How does an antibody grip a surface where aromatic and aliphatic side chains lie among charged groups and exposed backbone? It has to cover the greasy parts while finding partners for the polar ones. That was the problem posed by a strand-and-loop surface of a fibronectin type-III domain-containing protein from Marinifilum.

The target sequence: MKNHWTIISKYMLLILMVCNFSSCDNDDTKELEVEIILNKVSYLEFYDSERYQFSWDVESEEHHDFKYSLLLGTTGDNLEVKAKNLEQKYYDVKELEVGTTYYWQVEVIHRGITKKSHISVYKVYDVNDNSLR

The starting antibody Fv: VH: EVQLVESGGGLVQPGGSLRLSCAASGFTFSSYVIHWVRQAPGKGLEWVARIIPSKGSTNYADSVKGRFTISADTSKNTAYLQMNSLRAEDTAVYYCARSDYDSLYLKLDYWGQGTLVTVSS VL: DIQMTQSPSSLSASVGDRVTITCRASQDINNYLAWYQQKPGKAPKLLIYSADTLESGVPSRFSGSGSGTDFTLTISSLQPEDFATYYCQQVQRKSWTFGQGTKVEIK

Computed backbone of the complex, before any changes:
């Protein structure tokens, strides 16, 4: 509850600081009025292969048919598009390097207007290492 | 109607061999993974092995590795469990079951009625 | 392999009771968990997959919850046909291991 209220409050303040007039056409483009929540990365052994599921939720006062992009990199300042034009709020990555730290971010898209989440971090653990249990 | 029918169970002496069959019908065999699950008398379920018939990919429980071999014949819609070097603890009802290879919803959604294997002197 | 521990091992209940069965995984399995019902002399029947999703044709009195390591199967109002043994199963790792089972008996 505390984190949810804090996020909503920060988001509402940010909306008020952004130019929300259609005639305000500066480098400060309109942002989507959404809250992007990044979930814990989920590991799965899908039979004879591996999956790392990146998933997210989107909170919005108005219901929209959003599209999504997943950005992924090994440094926090150089994320590349891993998947785009997603309709689902998840994407499975098949190959990640054990012991590597990944930085990831979701971009929400509606009618050409986009918003990026903050960057989250996932370190790929050796699933056979009992020290993580 | 989906059907999985196990056969080939029976009485066998320790150290012996037995081959079980799982005959499938009513669904696209190549779209499914076939599993063997066993249940010793009065005990719980134990996952044994699975095969992806379209790829030939297999996986085994540690308790049976090196002794059991799962295989499939897609032309006959049938999976097999070859059991070698049988032990008393392999005594169980053996079920075959399926999961959808084309789905990320991982579950054993249909099971056969089982075949009894008894390993006894 | 991931160990799955069910609790209790058995319970006695009356028709109409709310029954709760728990399942604990030895490590985080996210929501890759299924529940099965088995009656004596019969094959197991799938009830729930993905921890909380009811299989088609399963009565709505059954529900599942949990993620990570702790999971619960609930029967909101026990019926005569619900006296059975219940198993959880992890499906995150390639060896799809089961819990030891929980027997629900008539009181």

Nobody measured binding here; every structure and outcome came from a computational prediction. H: and L: mark the antibody's heavy and light chains, each numbered sequentially, and residues without a prefix belong to the target. Each variant was built on the reference, the best design up to that point.

## Variant 1: H:103, L:28 and L:93

We begin with H:Ser103 to Tyr, L:Asp28 to Thr and L:Arg93 to Gly. The serine only grazed Phe46, and the aspartate formed a salt bridge with Lys40. The arginine paired with Glu45 and lay against Tyr43 and Val127.

Predicted binding deteriorated sharply. No reliable pose emerged, so new contacts could not be read, but giving up two salt bridges at once was a plausible cause.

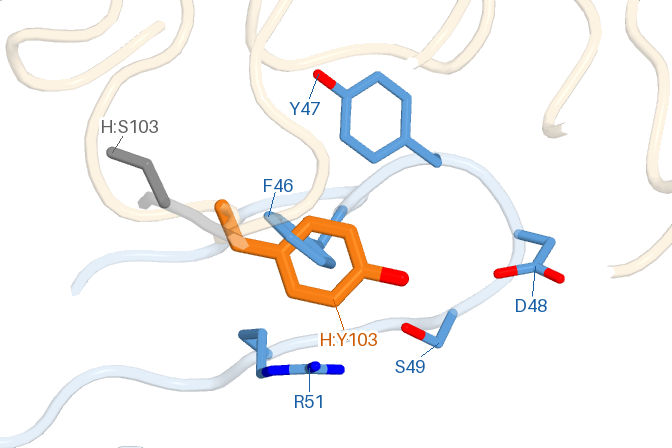
H:Ser103 to Tyr, overlaid on the reference pose near Phe46, Tyr47 and Arg51, with the old side chain gray, the new one orange and target residues blue. In every panel, a dashed line is a polar contact in that particular model; some don't hold up in repeat predictions, and the text doesn't count them.

## Variant 2: H:31, H:106 and L:92

Next came H:Ser31 to Asp, H:Leu106 to Pro and L:Gln92 to Pro. The serine had no lasting contact, while the leucine rested on Leu44, Phe46 and Tyr47. L:Gln92 hydrogen-bonded to the backbone of Tyr43 and, through its own backbone, to that of Glu45.

With these mutations, the complex was expected to be much less stable, and its arrangement became uncertain. Proline restricts the backbone and lacks an amide hydrogen, so either loop may have been distorted.

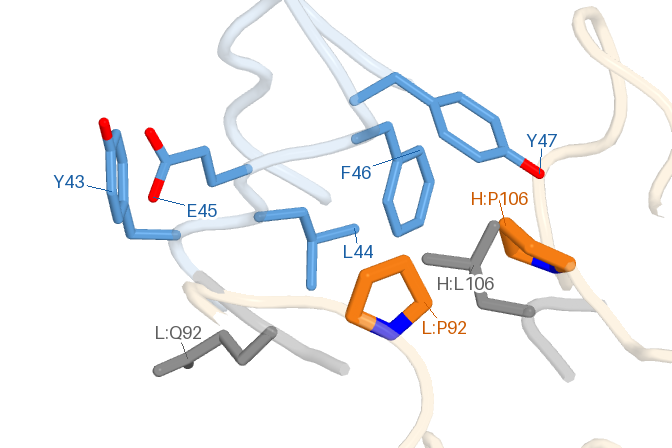
H:Leu106 to Pro and L:Gln92 to Pro, with target residues Tyr43 through Tyr47.

## Variant 3: H:99 and L:93

H:Ser99 to Ala removed a hydroxyl that hydrogen-bonded to Tyr47, and L:Arg93 to Gln removed the charge paired with Glu45.

Given this pair, the antibody was predicted to bind far worse. The model could not place it confidently. Even modest substitutions can erase specific polar interactions, and either loss might have been responsible.

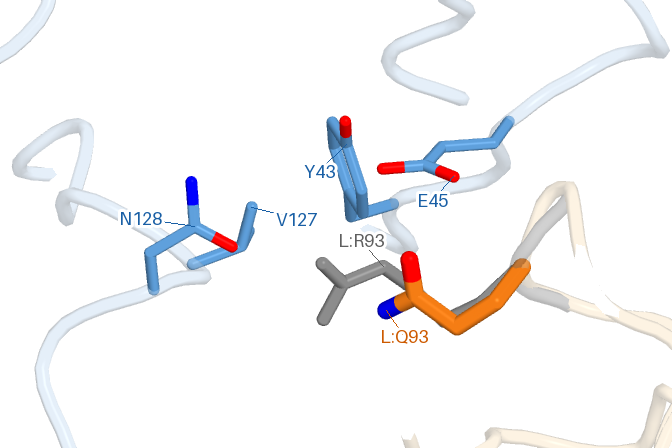
L:Arg93 to Gln, overlaid on the reference pose beside Tyr43, Glu45 and Val127.

## Variant 4: L:31, L:32 and L:92

This variant combined L:Asn31 to Ser, L:Tyr32 to His and L:Gln92 to Asn. L:Asn31 had no steady partner, L:Tyr32 leaned on Leu44, and L:Gln92 held the backbone of Tyr43 and Glu45.

Computed binding improved, and this became the reference. L:Ser31 stayed free, the histidine still covered Leu44, and the asparagine kept both hydrogen bonds. In CDR-H3, the H:Asp100 backbone gained a bond to Tyr47, and H:Ser103 replaced H:Leu104 against Phe46. Smaller light-chain residues may have let the loops settle better.

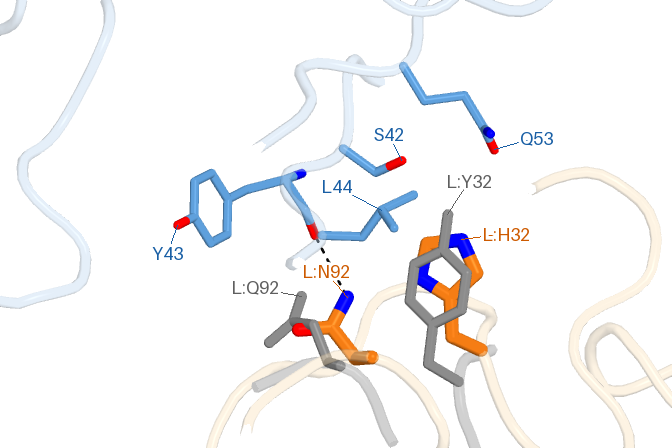
L:Gln92 to Asn and L:Tyr32 to His, with Ser42, Tyr43, Leu44 and Gln53.

## Variant 5: H:104 and L:92

Here the mutations were H:Leu104 to Phe and L:Asn92 to Ala. The leucine now sat against Tyr90, and the asparagine bonded to the backbone of Tyr43 and Glu45.

The modelled complex was far less stable. The phenylalanine reached Leu44, Phe46, Arg51, Gln53 and Asp92, but H:Ser103 left Phe46, and the alanine kept only the bond to Glu45. Broader contact apparently could not make up for the lost hydrogen bond, or the ring itself suited its partly polar surroundings poorly.

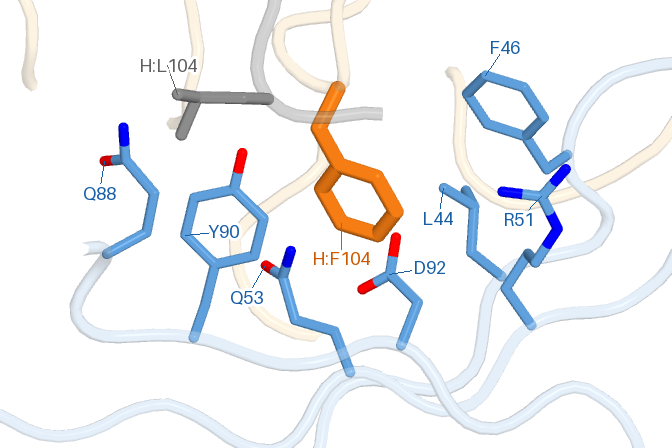
H:Leu104 to Phe among Leu44, Phe46, Arg51, Gln53, Tyr90 and Asp92.

## Variant 6: H:59 and L:32

H:Asn59 to Phe altered a CDR-H2 residue that just brushed Tyr47. L:His32 to Tyr restored the original ring over Leu44.

This antibody was expected to bind much more weakly. The phenylalanine found no steady partner, the tyrosine still touched Leu44, and H:Leu104 took back Phe46 from H:Ser103. That reversal suggested that L:32 influenced how CDR-H3 sat, though the contacts did not explain so large a drop.

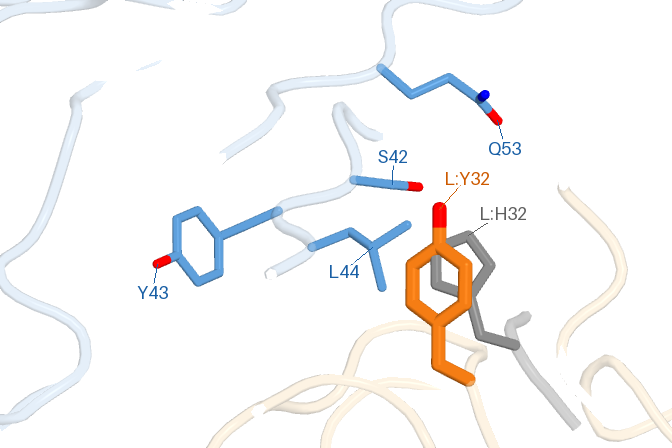
L:His32 to Tyr near Ser42, Tyr43, Leu44 and Gln53.

## Variant 7: H:57 and H:106

H:Ser57 to Arg replaced a hydrogen-bond partner of Asp48, and H:Leu106 to Gln put an amide where leucine met the aromatic patch of Phe46 and Tyr47.

Predicted binding fell steeply, leaving no trustworthy pose. Arginine may have been too long for the serine's place despite its complementary charge, or the amide may have been costly to bury.

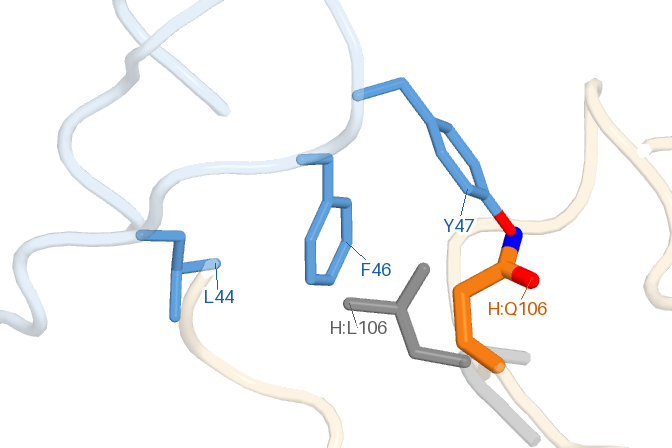
H:Leu106 to Gln beside Leu44, Phe46 and Tyr47.

## Variant 8: L:28, L:30 and L:92

The mutations were L:Asp28 to Asn, L:Asn30 to Ser and L:Asn92 to Asp. The original residues engaged Lys40, Ser42 and the backbone of Tyr43 and Glu45, respectively.

The complex was computed to be much less stable, with no dependable geometry. Asn cannot form the salt bridge to Lys40, and an Asp side chain cannot normally donate a hydrogen bond. Preserving shape was probably not enough.

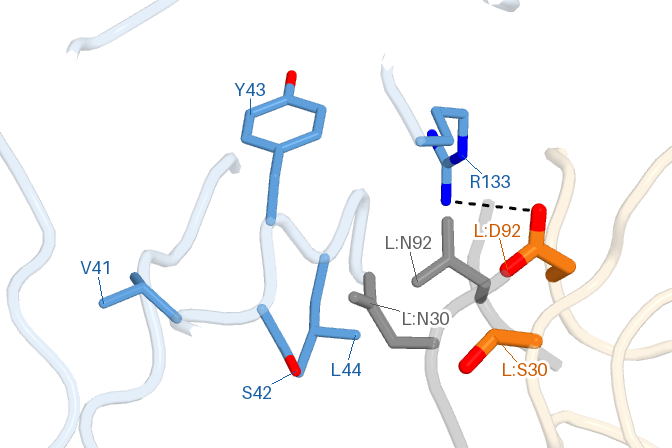
L:Asn92 to Asp and L:Asn30 to Ser, with Val41, Ser42, Tyr43 and Leu44.

## Variant 9: H:55 and H:104

H:Lys55 to Asp reversed a charge that paired with Asp48, and H:Leu104 to Lys added a charge where leucine touched Tyr90.

The antibody was predicted to bind better, giving a new reference. H:Asp55 made no steady contact, but H:Arg50 took over the salt bridge to Asp48, releasing the Tyr47 backbone. H:Lys104 lay along Gln53 and Tyr90, and H:Ser103 gained a hydrogen bond to Gln53. Lysine probably suited this spot because its carbon chain can pack while its tip stays hydrated, although neither mutation was tested alone.

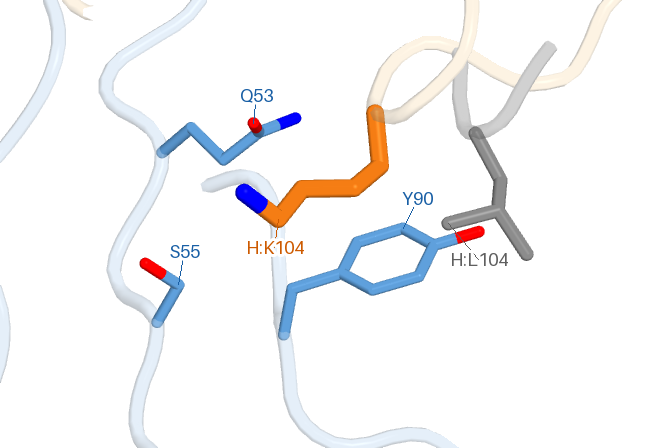
H:Leu104 to Lys near Gln53, Ser55 and Tyr90, with the old binder overlaid on the new pose.

## Variant 10: H:106 and L:96

Then came H:Leu106 to Met and L:Trp96 to Tyr. Both original residues touched Tyr47, and the leucine also met Phe46.

Modelled binding remained comparable, and the reference stayed. Both replacements still contacted Tyr47, though the methionine missed Phe46, and L:Asn30 gained a bond to the Lys40 backbone. This side of Tyr47 seemed tolerant of similar side chains.

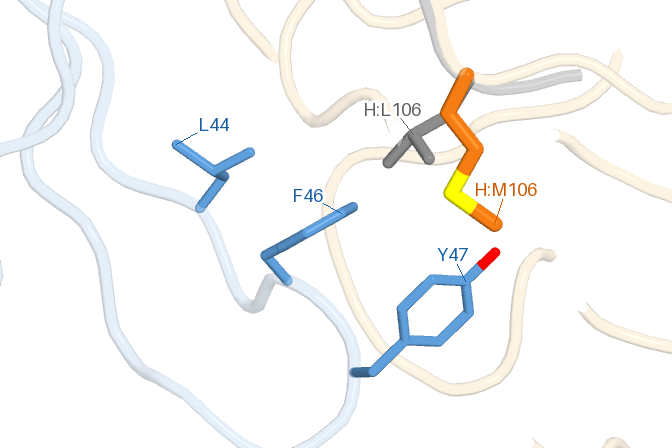
H:Leu106 to Met beside Leu44, Phe46 and Tyr47.

## Variant 11: H:52 and H:57

In CDR-H2, H:Ile52 to Met changed a residue resting on Tyr47, and H:Ser57 to Glu changed one hydrogen-bonded to Asp48.

The complex was expected to be less stable. Methionine kept the Tyr47 contact, but glutamate brought a negative charge close to Asp48, and H:Arg50 abandoned its salt bridge for the Tyr47 backbone. Charge repulsion was the likeliest explanation.

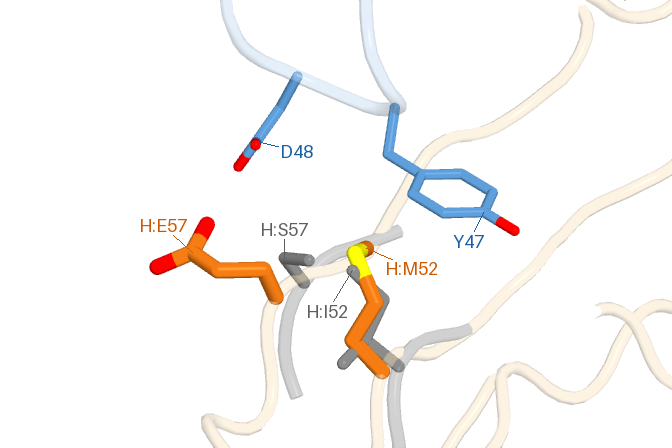
H:Ile52 to Met and H:Ser57 to Glu, with Tyr47 and Asp48.

## Variant 12: H:106 and L:31

H:Leu106 to Gly stripped away a side chain touching Phe46 and Tyr47. L:Ser31 to Tyr enlarged one with no regular partner.

This antibody was predicted to bind better and became the reference. The glycine made no steady contact, while the tyrosine lay against Gln53 and hydrogen-bonded to it and Ser55. Nearby, L:Asn30 bonded to the Lys40 backbone and L:His32 packed against Ser42. The tyrosine's reach plausibly drove the gain. Leucine's packing was evidently dispensable here, so its loss alone was a poor explanation for variants 2 and 7.

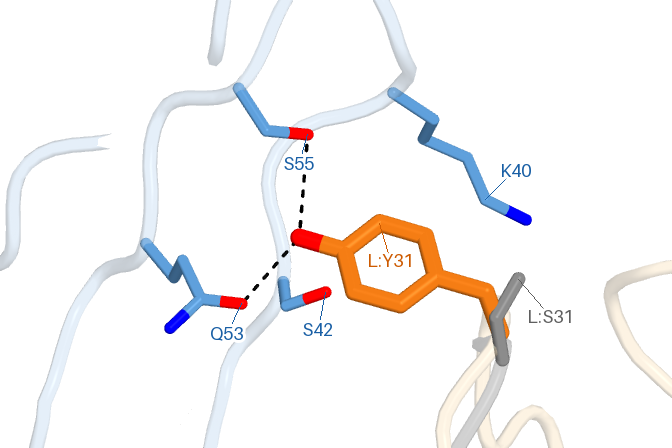
L:Ser31 to Tyr, with Lys40, Ser42, Gln53 and Ser55.

## Variant 13: H:102 and H:105

H:Asp102 to Asn and H:Tyr105 to Val both faced Tyr90. The aspartate hydrogen-bonded to it, while the tyrosine made only glancing contact.

Computed binding deteriorated greatly, and no convincing pose remained. A neutral amide may have been a poorer acceptor for the Tyr90 hydroxyl, or valine may have altered the shape of CDR-H3.

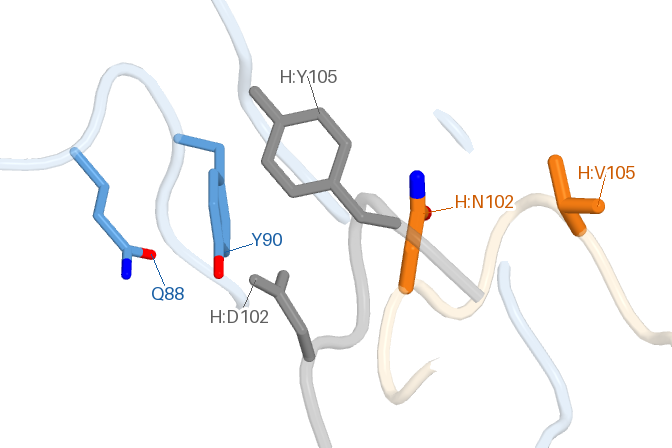
H:Asp102 to Asn and H:Tyr105 to Val near Gln88 and Tyr90.

## Variant 14: H:102 and L:92

H:Asp102 to Gly removed the carboxylate bonded to Tyr90, and L:Asn92 to Thr changed the residue holding the backbone of Tyr43 and Glu45.

The predicted complex was far less stable, and its pose was unresolved. Glycine has no side chain to offer Tyr90, and the shorter, branched threonine may have missed Tyr43.

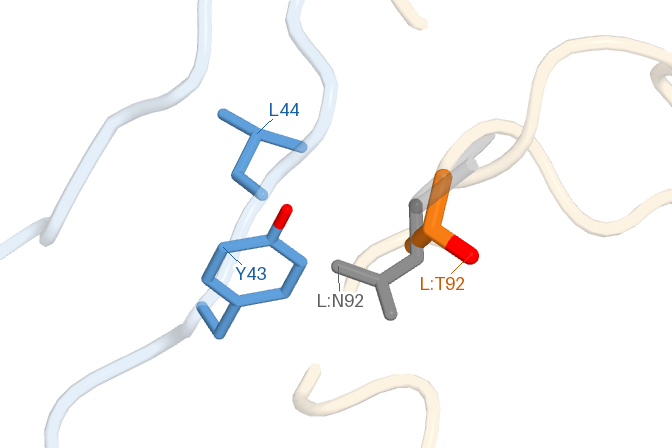
L:Asn92 to Thr, overlaid on the reference pose beside Tyr43 and Leu44.

## Variant 15: L:30 and L:92

L:Asn30 to Thr replaced an amide bonded to Ser42 and the Lys40 backbone. L:Asn92 to Arg replaced the one bonded to the Tyr43 backbone.

The antibody was expected to bind far worse, and the model settled on no clear placement. Both replacements can donate hydrogen bonds, but probably not with the reach and angle of these amides.

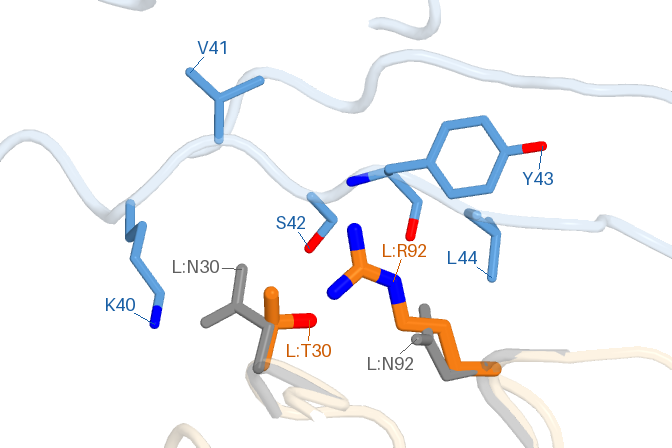
L:Asn92 to Arg and L:Asn30 to Thr, overlaid on the reference pose along Lys40 through Leu44.

## What the target wanted

The best design was variant 12: VH: EVQLVESGGGLVQPGGSLRLSCAASGFTFSSYVIHWVRQAPGKGLEWVARIIPSDGSTNYADSVKGRFTISADTSKNTAYLQMNSLRAEDTAVYYCARSDYDSKYGKLDYWGQGTLVTVSS VL: DIQMTQSPSSLSASVGDRVTITCRASQDINYHLAWYQQKPGKAPKLLIYSADTLESGVPSRFSGSGSGTDFTLTISSLQPEDFATYYCQQVNRKSWTFGQGTKVEIK

It carried H:Lys55 to Asp, H:Leu104 to Lys, H:Leu106 to Gly, L:Asn31 to Tyr, L:Tyr32 to His and L:Gln92 to Asn. Its modelled interface was confident, and its predicted binding was far better than at the start.

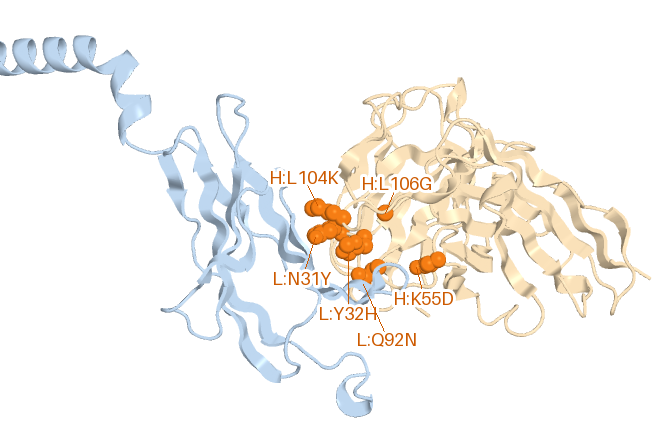
The whole final complex, with the target pale blue, the binder pale orange and side chains that differ from the start as orange spheres.

Because mutations came in groups, the lessons for single positions were inferences. The predictions favored enclosing Tyr47 with the nonpolar surfaces of H:Val33, H:Ile52, H:Tyr101 and L:Trp96, with hydrogen bonds from H:Ser99 and the H:Asp100 backbone. Next door, Asp48 was best served by a positive charge at H:50 and a small hydroxyl at H:57.

From Lys40 to Glu45, they favored an acid at L:28, amides at L:30 and L:92, histidine at L:32 and arginine at L:93. Around Gln53, Ser55 and Tyr90, they favored side chains that combined packing with polarity, namely L:Tyr31, H:Ser103 and H:Lys104, together with a carboxylate at H:102.

They argued against an acid at H:57, proline in the contacting loops, and giving up polar contacts with nothing to replace them. Above all, every variant without a neutral amide at L:92 was predicted to bind far worse.